Scientist: A phenylalanine on a target helix sits nestled among the binder's isoleucines and leucines. The target is a bacterial ribbon-helix-helix protein with a CopG domain, and its partner is a helical minibinder of 91 residues.

The target sequence is: MEMGRTTKVVGFSVPPALEREMELVAKQERRTKSELFREMFRLYKRFRQQQDQEDEAWVMNLIREAKEEQATNPKSPDELVADLKAFAYEFSKRAKELGITGKDVNRIIYESRKRWGTA

The starting binder is: MDFLSALVALAERIEKRLDEAESEEEKIRIIIKGISIFGALAESTSSEEEADEISESYRRFLIYGTEPAKDREQDPSFQTLLRDMEKVLRQ

In silico complex, binder last:
């Protein structure tokens, strides 16, 4: 039977003050350190998932709003090109000022196409 | 759907969000999201090949635009990228 042990041991070092604090919290909540760690990790995963969901919702709303505005207020091709040039200059300047590099741009676009392309 | 019109409208909304942002961290997040949206918008066009061409042209434009401003202003290659983008977007 492959079912002799259903858990794995995970080890890591922590500062002594943190270890004492973890012990106190576990005792107060009547939990083992293992149980406390599992709860901490579950909450961390939920927080990360919520952040990702909020980011995705924000993006999808912007795309929907942009498509609706395009349908109701069209611009000439020359106006559109001029607006894109102005946007590219300002957006790239702001991105550079904040430390976003060309390599970052390439990575973000690649990851974005991978994420959105499956939808 | 006209990809160019949708892209411009999206750009305008991103700029508005950037102007409203109160912190540097929020601005960085908006910029990263703005860059990532091009993939989603390109995928909403009528053909995968056309979407790839437009997305690639815009990707090169944004990558070039994030290089040092000195190089960008004096580099004829930047003007060539702008003309290439206009050509692709006017199809």
């Amino acid at each position: 039977m492959e079912m002799g042990r259903t858990t794995k041991v995970v080890g890591f070092s922590v500062p002594p003050a943190l270890e004492r604090e973890m012990e106190l919290v576990a005792k107060q909540e009547r939990r083992t350190k293992s149980e406390l760690f599992r709860e901490m990790f579950r909450l961390y995963k939920r927080f990360r998932q919520q952040q990702d969901q909020e980011d995705e919702a924000w993006v999808m709303n912007l795309i929907r709003e942009a498509k609706e505005e395009q349908a109701t207020n069209p611009k000439s091709p020359d106006e559109l090109v001029a607006d894109l040039k102005a946007f590219a200059y300002e957006f790239s300047k702001r991105a550079k000022e904040l430390g976003i590099t060309g390599k970052d741009v390439n990575r973000i676009i690649y990851e974005s196409r991978k994420r959105w392309g499956t939808a | 759907m006209d990809f160019l019109s949708a892209l411009v409208a999206l750009a305008e909304r991103i700029e508005k969000r950037l102007d409203e942002a109160e912190s540097e961290e929020e601005k960085i997040r908006i910029i990263i999201k703005g860059i990532s949206i091009f993939g989603a918008l390109a995928e909403s066009t009528s053909s995968e090949e056309e979407a790839d061409e437009i997305s690639e042209s815009y990707r090169r434009f944004l990558i070039y635009g994030t290089e040092p401003a000195k190089d960008r202003e004096q580099d004829p290659s930047f003007q060539t990228l702008l003309r290439d983008m206009e050509k692709v977007l006017r199809q």

Colleague: The structures are computed rather than measured, so every effect on binding is a prediction too. Each mutant is made from the best binder so far, the incumbent, and compared with it.

Scientist: What comes of Leu10 to Thr, Lys33 to Arg and Tyr64 to Leu?

Colleague: This mutant is a better predicted binder and becomes the incumbent. In helix 2, Arg33 keeps lysine's salt bridge to target Asp55 and adds packing on target Trp58, a ring that suits arginine's flat charged group. Thr10 still meets target Leu62, and position 64 has no steady contact either way. The arginine may help, but its effect is not isolated.

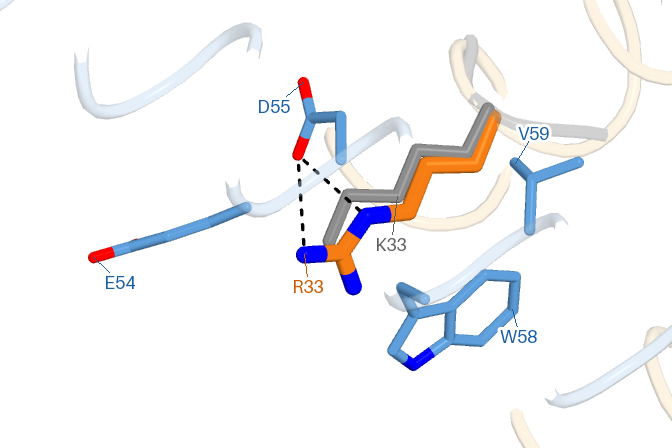
Lys33 to Arg, with the old side chain gray, the new one orange, and target Glu54, Asp55, Trp58 and Val59 blue. Throughout, dashed lines are the polar contacts of just the one model drawn; the text goes by what most predictions agree on, which may be fewer bonds.

Scientist: And Gln79 to Glu, in helix 4?

Colleague: It is level by the score, so the incumbent stays. Neither side chain has a lasting target contact, which may be why the added charge matters little.

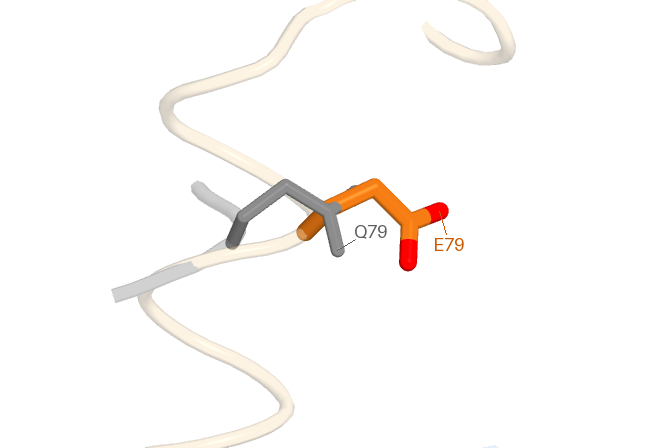
Gln79 to Glu, with no target residue near enough to draw.

Scientist: How does Glu15 to Ser fare?

Colleague: It is a comparable predicted binder and is not kept. In helix 1, glutamate rests on target Phe87, which the shorter serine only grazes. Binder Leu18 and Arg72 also lose contacts, at no evident cost.

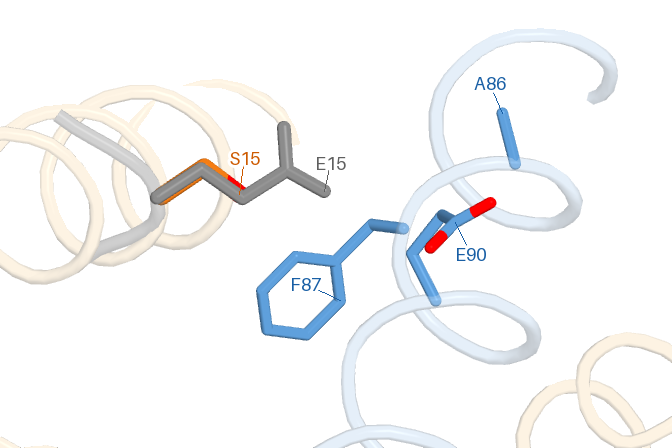
Glu15 to Ser, near target Ala86, Phe87 and Glu90.

Scientist: What about Ile63 to Val, in helix 3?

Colleague: That is superior by the score and is carried forward. Valine, one carbon smaller, keeps target Gly102 and Val105 but gives up Asn106. Binder Tyr58 and Thr66 gain packing on target Ala88 and Ser92, respectively, so less bulk may let the helix settle.

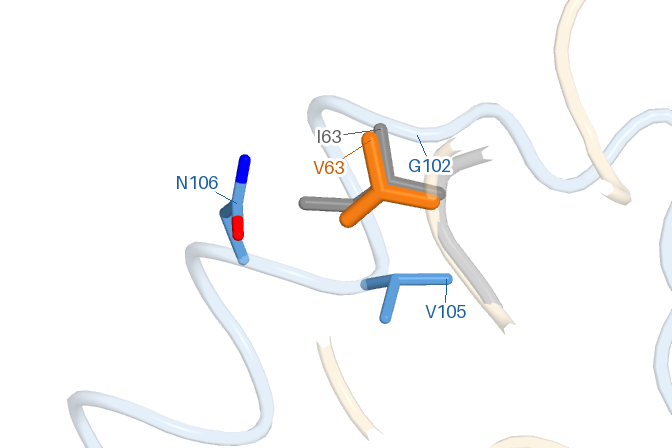
Ile63 to Val, beside target Gly102, Val105 and Asn106.

Scientist: Take Ala6 to Val, Ala11 to Phe and Arg72 to Trp together.

Colleague: They tie with the incumbent by the score, and none is kept. Val6 reaches target Lys67, and Phe11 meets target Phe87 as alanine does. In the loop, Trp72 retains packing on target Tyr89 and Lys93 but lacks arginine's hydrogen bonds to Ser92 and the Tyr89 backbone. Gains and losses may cancel.

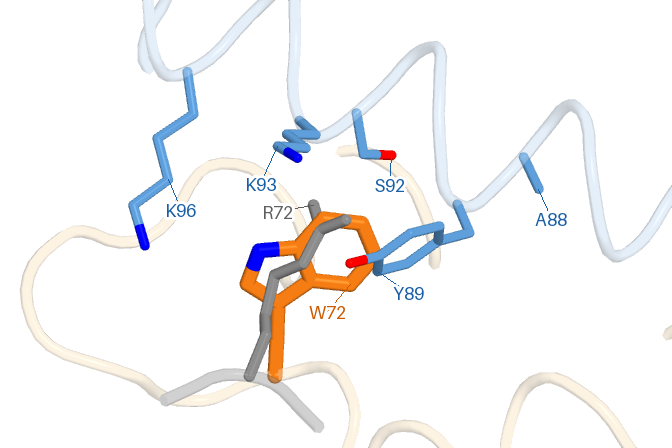
Arg72 to Trp, near target Tyr89, Ser92 and Lys93.

Scientist: What happens with Leu7 to Asn, Ala9 to Glu and Arg59 to Gln?

Colleague: The result is a poorer predicted binder. Asn7 sets a polar amide against hydrophobic target Leu84. Glu9 gains a salt bridge to target Lys75 but sits near the like charge of target Glu69. Gln59 stays on target Ile109 without arginine's hydrogen bond to Asn106. Any of these could contribute.

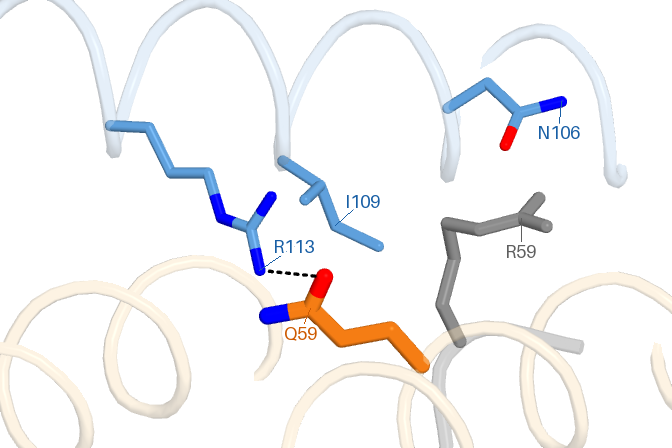
Arg59 to Gln, with target Asn106, Ile109 and Arg113.

Scientist: And Arg13 to Ala, Glu15 to Ala and Ile37 to Val?

Colleague: This mutant is inferior by the score. Ala13 keeps target Leu62 but loses packing on Glu65 and the salt bridge to Glu69. Val37 holds target Val59 while letting go of Leu62 and Ile63. Ala15 still meets target Phe87, and serine is tolerated there, so the other mutations seem likelier causes.

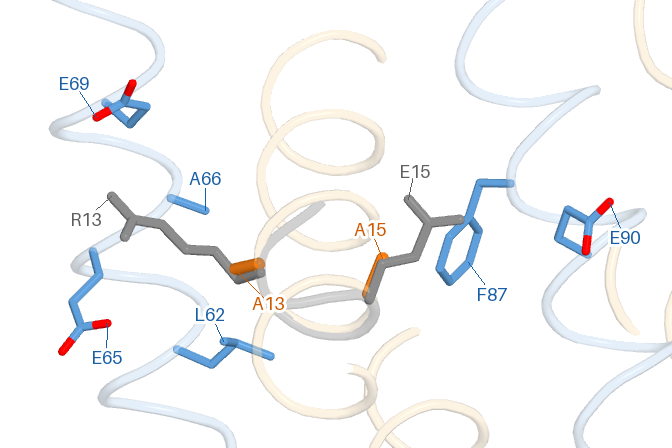
Arg13 to Ala and Glu15 to Ala, with target Leu62, Glu65, Glu69 and Phe87.

Scientist: How about Val8 to Ile, Ala42 to Tyr and Tyr58 to Thr?

Colleague: That is a far poorer predicted binder. It cannot be placed reliably on the target, so its contacts are unknown. In the incumbent, Val8 lies against target Leu80, Asp83 and Leu84, Tyr58 lies against target Phe87 and Ala88, and Ala42 has no steady target contact. Crowding or lost aromatic packing is possible, but only a guess.

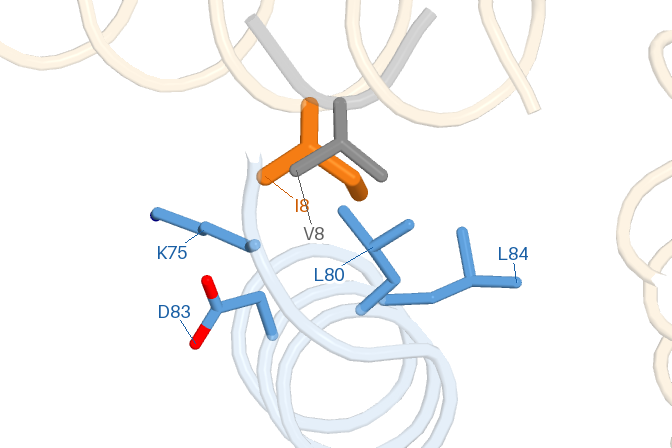
Val8 to Ile, with target Lys75, Leu80, Asp83 and Leu84.

Scientist: What does Leu4 to Phe do?

Colleague: It makes a poorer predicted binder. Early in helix 1, leucine touches target Leu80, whereas the ring goes to Leu84. Binder Ile14 and Tyr58 both lose target Phe87, suggesting that the bulkier residue disturbs the fit further along.

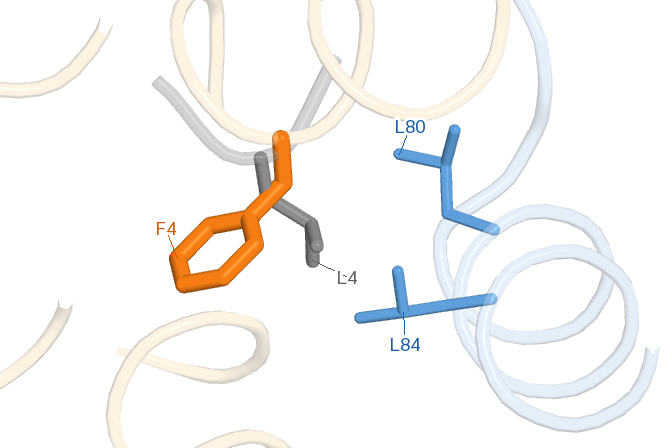
Leu4 to Phe, beside target Leu80 and Leu84.

Scientist: Consider Met1 to Gly, Arg29 to Ile and Glu73 to Leu.

Colleague: By the score, that mutant is inferior. Gly1 loses methionine's packing on target Pro77 and Leu80. Ile29 forfeits a hydrogen bond to target Gln51 and a salt bridge to Asp55. Leu73 still touches target Tyr89, but its side chain cannot hydrogen-bond. Each mutation removes something, and their costs cannot be separated.

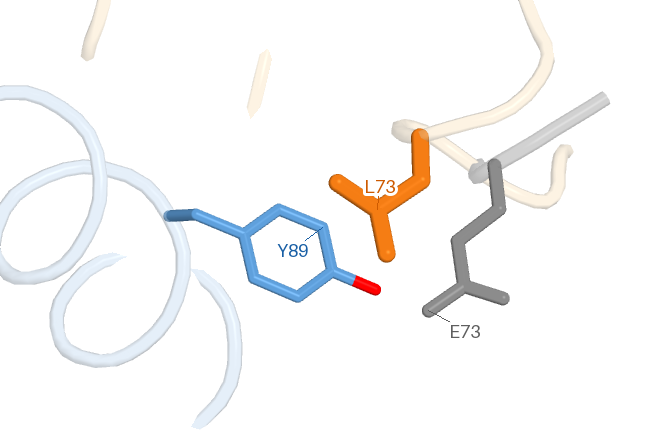
Glu73 to Leu, next to target Tyr89.

Scientist: What about Ala6 to Phe, Glu12 to Gln and Gly39 to Phe?

Colleague: They give a better predicted binder, the new incumbent. Where alanine only brushes target Ala66, Phe6 spreads across target Ile63, Ala66, Lys67 and Gln70. Phe39 gives helix 2 a side chain against target Ile109. Gln12 gives up a salt bridge to target Lys75 but removes a negative charge near target Glu69 and Asp83. Both added packing and reduced repulsion may help.

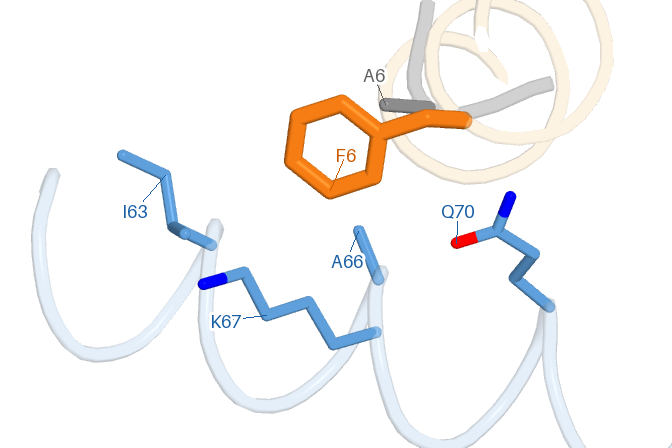
Ala6 to Phe, with target Ile63, Ala66, Lys67 and Gln70.

Scientist: And Leu62 to Gln, Val63 to Ile and Leu89 to Asn?

Colleague: The mutant is inferior by the score. The binder shifts on the target, and its positions 62 and 63 lose their hold around target Val105. Position 89, in helix 4, moves from target Val81 and Leu84 to Gly102 and Val105. Swapping leucines for amides plausibly removes hydrophobic anchors.

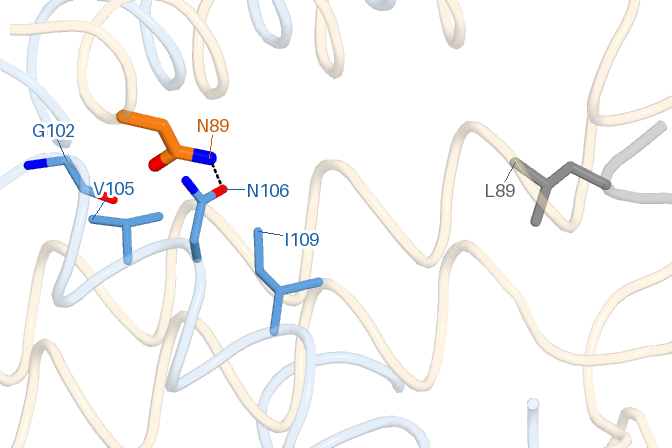
Leu89 to Asn, with the old binder laid onto the new pose, near target Gly102, Val105, Asn106 and Ile109.

Scientist: How does Ile31 to Ala fare, in helix 2?

Colleague: It is superior by the score and joins the incumbent. Isoleucine touches target Phe91, Arg94, Ala95, Leu98 and Ile100, while alanine keeps only Phe91. However, binder Glu15 gains a salt bridge to target Arg94, and binder Lys27 and Phe61 reach target Leu98 and Ser92. The smaller residue may give its neighbours room, though binder Ile14 and Thr66 lose packing, so the contacts only partly explain the result.

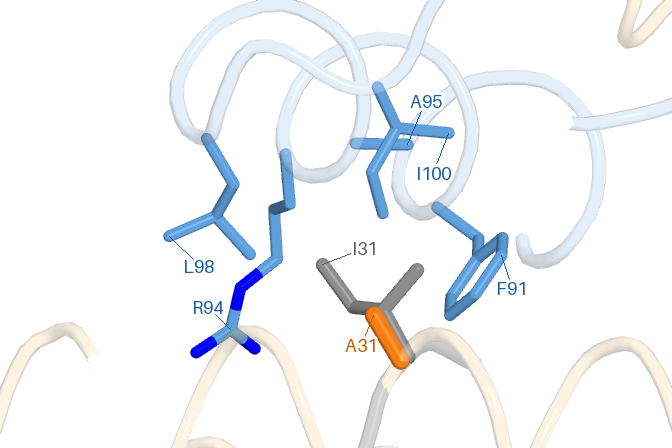
Ile31 to Ala, among target Phe91, Arg94, Ala95, Leu98 and Ile100.

Scientist: What follows from Arg33 to Pro?

Colleague: A poorer predicted binder. Proline keeps target Trp58 but loses both the packing and the salt bridge with Asp55. Lacking a backbone amide hydrogen, it may also distort helix 2.

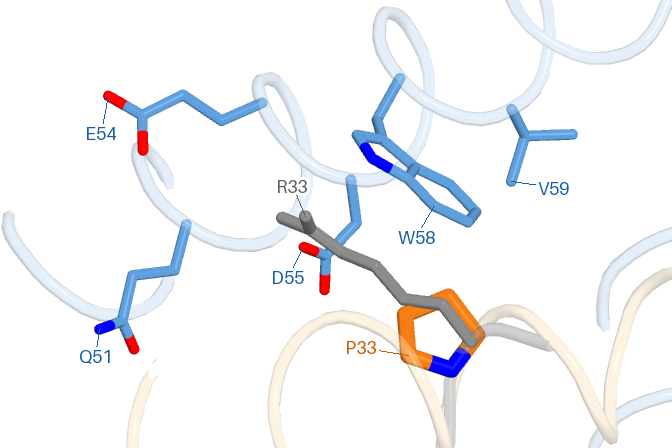
Arg33 to Pro, near target Asp55, Trp58 and Val59.

Scientist: Take Arg13 to Ala, Ser46 to Ala and Phe78 to Tyr.

Colleague: That combination is inferior by the score. Ala13 again loses the salt bridge to target Glu69, along with packing on Glu65 and Ala66. Binder positions 46 and 78 have no steady target contact before or after. Both mutants with Ala13 fall behind, which points to the arginine without isolating it.

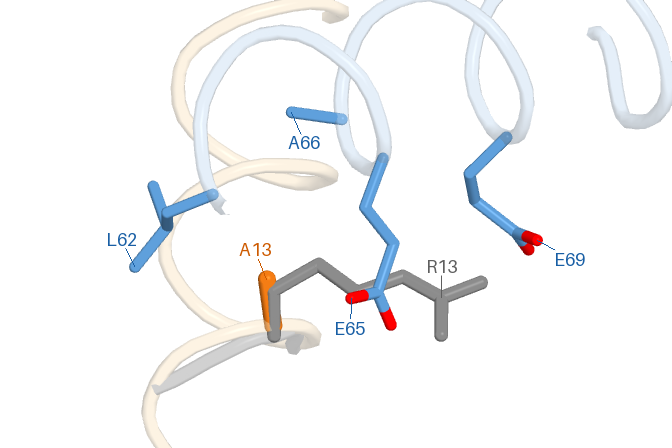
Arg13 to Ala, with target Leu62, Glu65, Ala66 and Glu69.

Scientist: And Phe78 to Tyr alone?

Colleague: It too is a poorer predicted binder, so Ala13 need not explain the previous result. Unlike phenylalanine, this helix 4 tyrosine touches target Tyr89, but binder Phe61 loses target Ser92 and binder Leu82 loses target Lys85. The added hydroxyl may unsettle nearby packing.

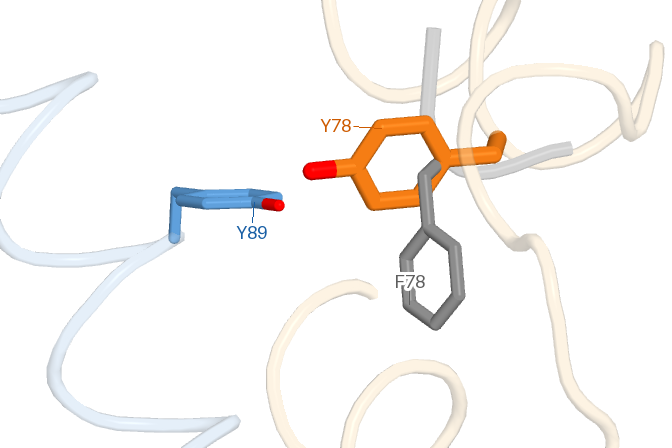
Phe78 to Tyr, beside target Tyr89.

Scientist: What comes of Phe6 to Thr, Phe39 to Met and Arg90 to Tyr?

Colleague: The mutant is far inferior by the score. Thr6 only skims target Lys67, where the ring covers Ala66, Lys67 and Gln70. Met39 keeps target Ile109. Tyr90 stays on target Val81 but trades the salt bridge with Asp78 for a hydrogen bond. The lost ring at position 6 and the lost charge pair are plausible causes, neither tested alone.

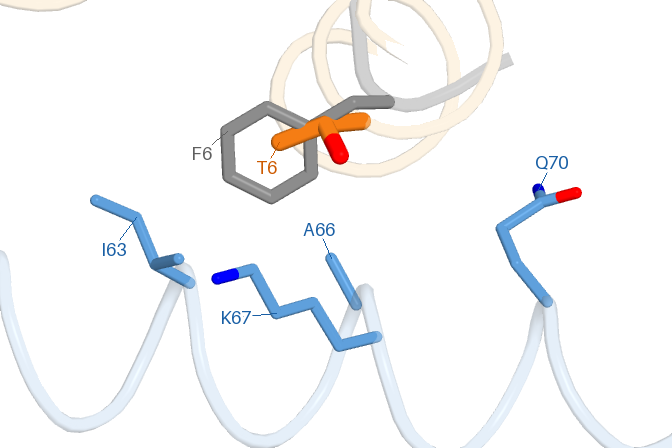
Phe6 to Thr, with target Ile63, Ala66, Lys67 and Gln70.

Scientist: How about Glu43 to Asp, in helix 2?

Colleague: It is an equivalent predicted binder, and the incumbent stands. The shorter acid keeps the salt bridge to target Arg113 without packing on it, so that packing seems dispensable.

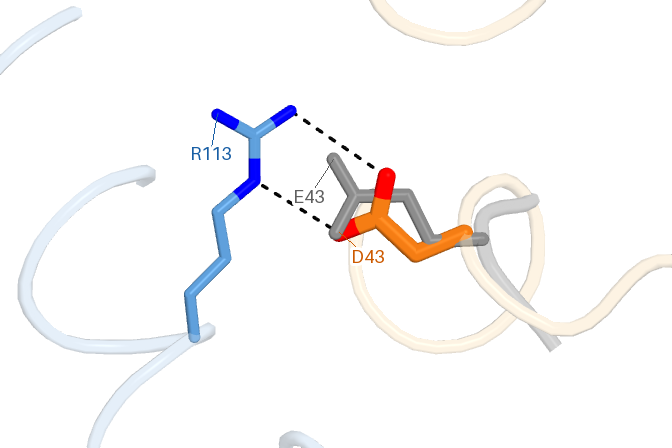
Glu43 to Asp, next to target Arg113.

Scientist: And Ile28 to Lys, in the same helix?

Colleague: The score is about unchanged, so isoleucine stays. Lysine keeps target Leu98 and adds Ile100, its hydrocarbon stem probably standing in for the isoleucine.

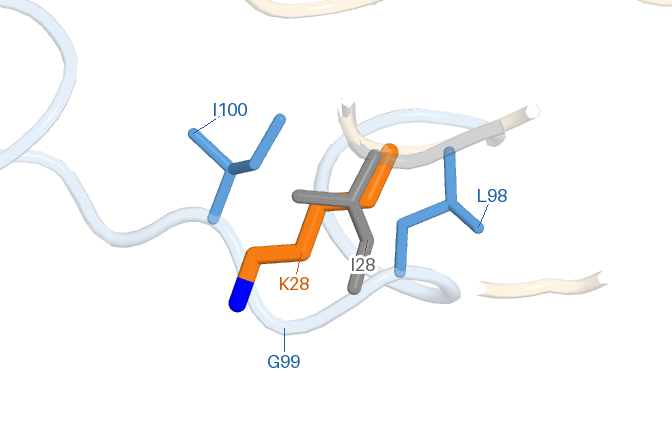
Ile28 to Lys, near target Leu98, Gly99 and Ile100.

Scientist: Which design is best overall?

Colleague: The one carrying Ala6 to Phe, Leu10 to Thr, Glu12 to Gln, Ile31 to Ala, Lys33 to Arg, Gly39 to Phe, Ile63 to Val and Tyr64 to Leu. It is a far better predicted binder than the start, and its interface is modelled with confidence.

Its sequence is: MDFLSFLVATAQRIEKRLDEAESEEEKIRIAIRGISIFFALAESTSSEEEADEISESYRRFLVLGTEPAKDREQDPSFQTLLRDMEKVLRQ

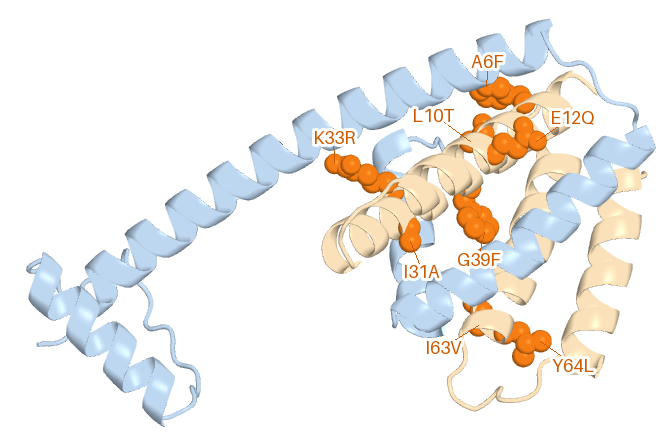
The whole final complex, target pale blue and binder pale orange, with side chains that differ from the start as orange spheres.

Scientist: So what does this target want from a binder?

Colleague: The predictions favor a broad hydrophobic face. Binder Leu4, Leu7, Val8, Tyr58 and Leu89 gather around target Leu84, while binder Ile14, Leu18, Ile35 and Leu62 surround target Phe91. Size depends on the spot: phenylalanines at binder positions 6 and 39 are favored as a set with neutral Gln12, whereas the smaller Ala31 and Val63 each help alone.

They also favor complementary charges, with binder Arg13, Arg33 and Arg90 facing target Glu69, Asp55 and Asp78, respectively, and either acid at position 43 facing target Arg113. Single mutations argue against phenylalanine at binder position 4, proline at 33 and tyrosine at 78. Combined mutations suggest, less firmly, avoiding polar replacements for the interface leucines and the loss of arginines that meet the target's acids.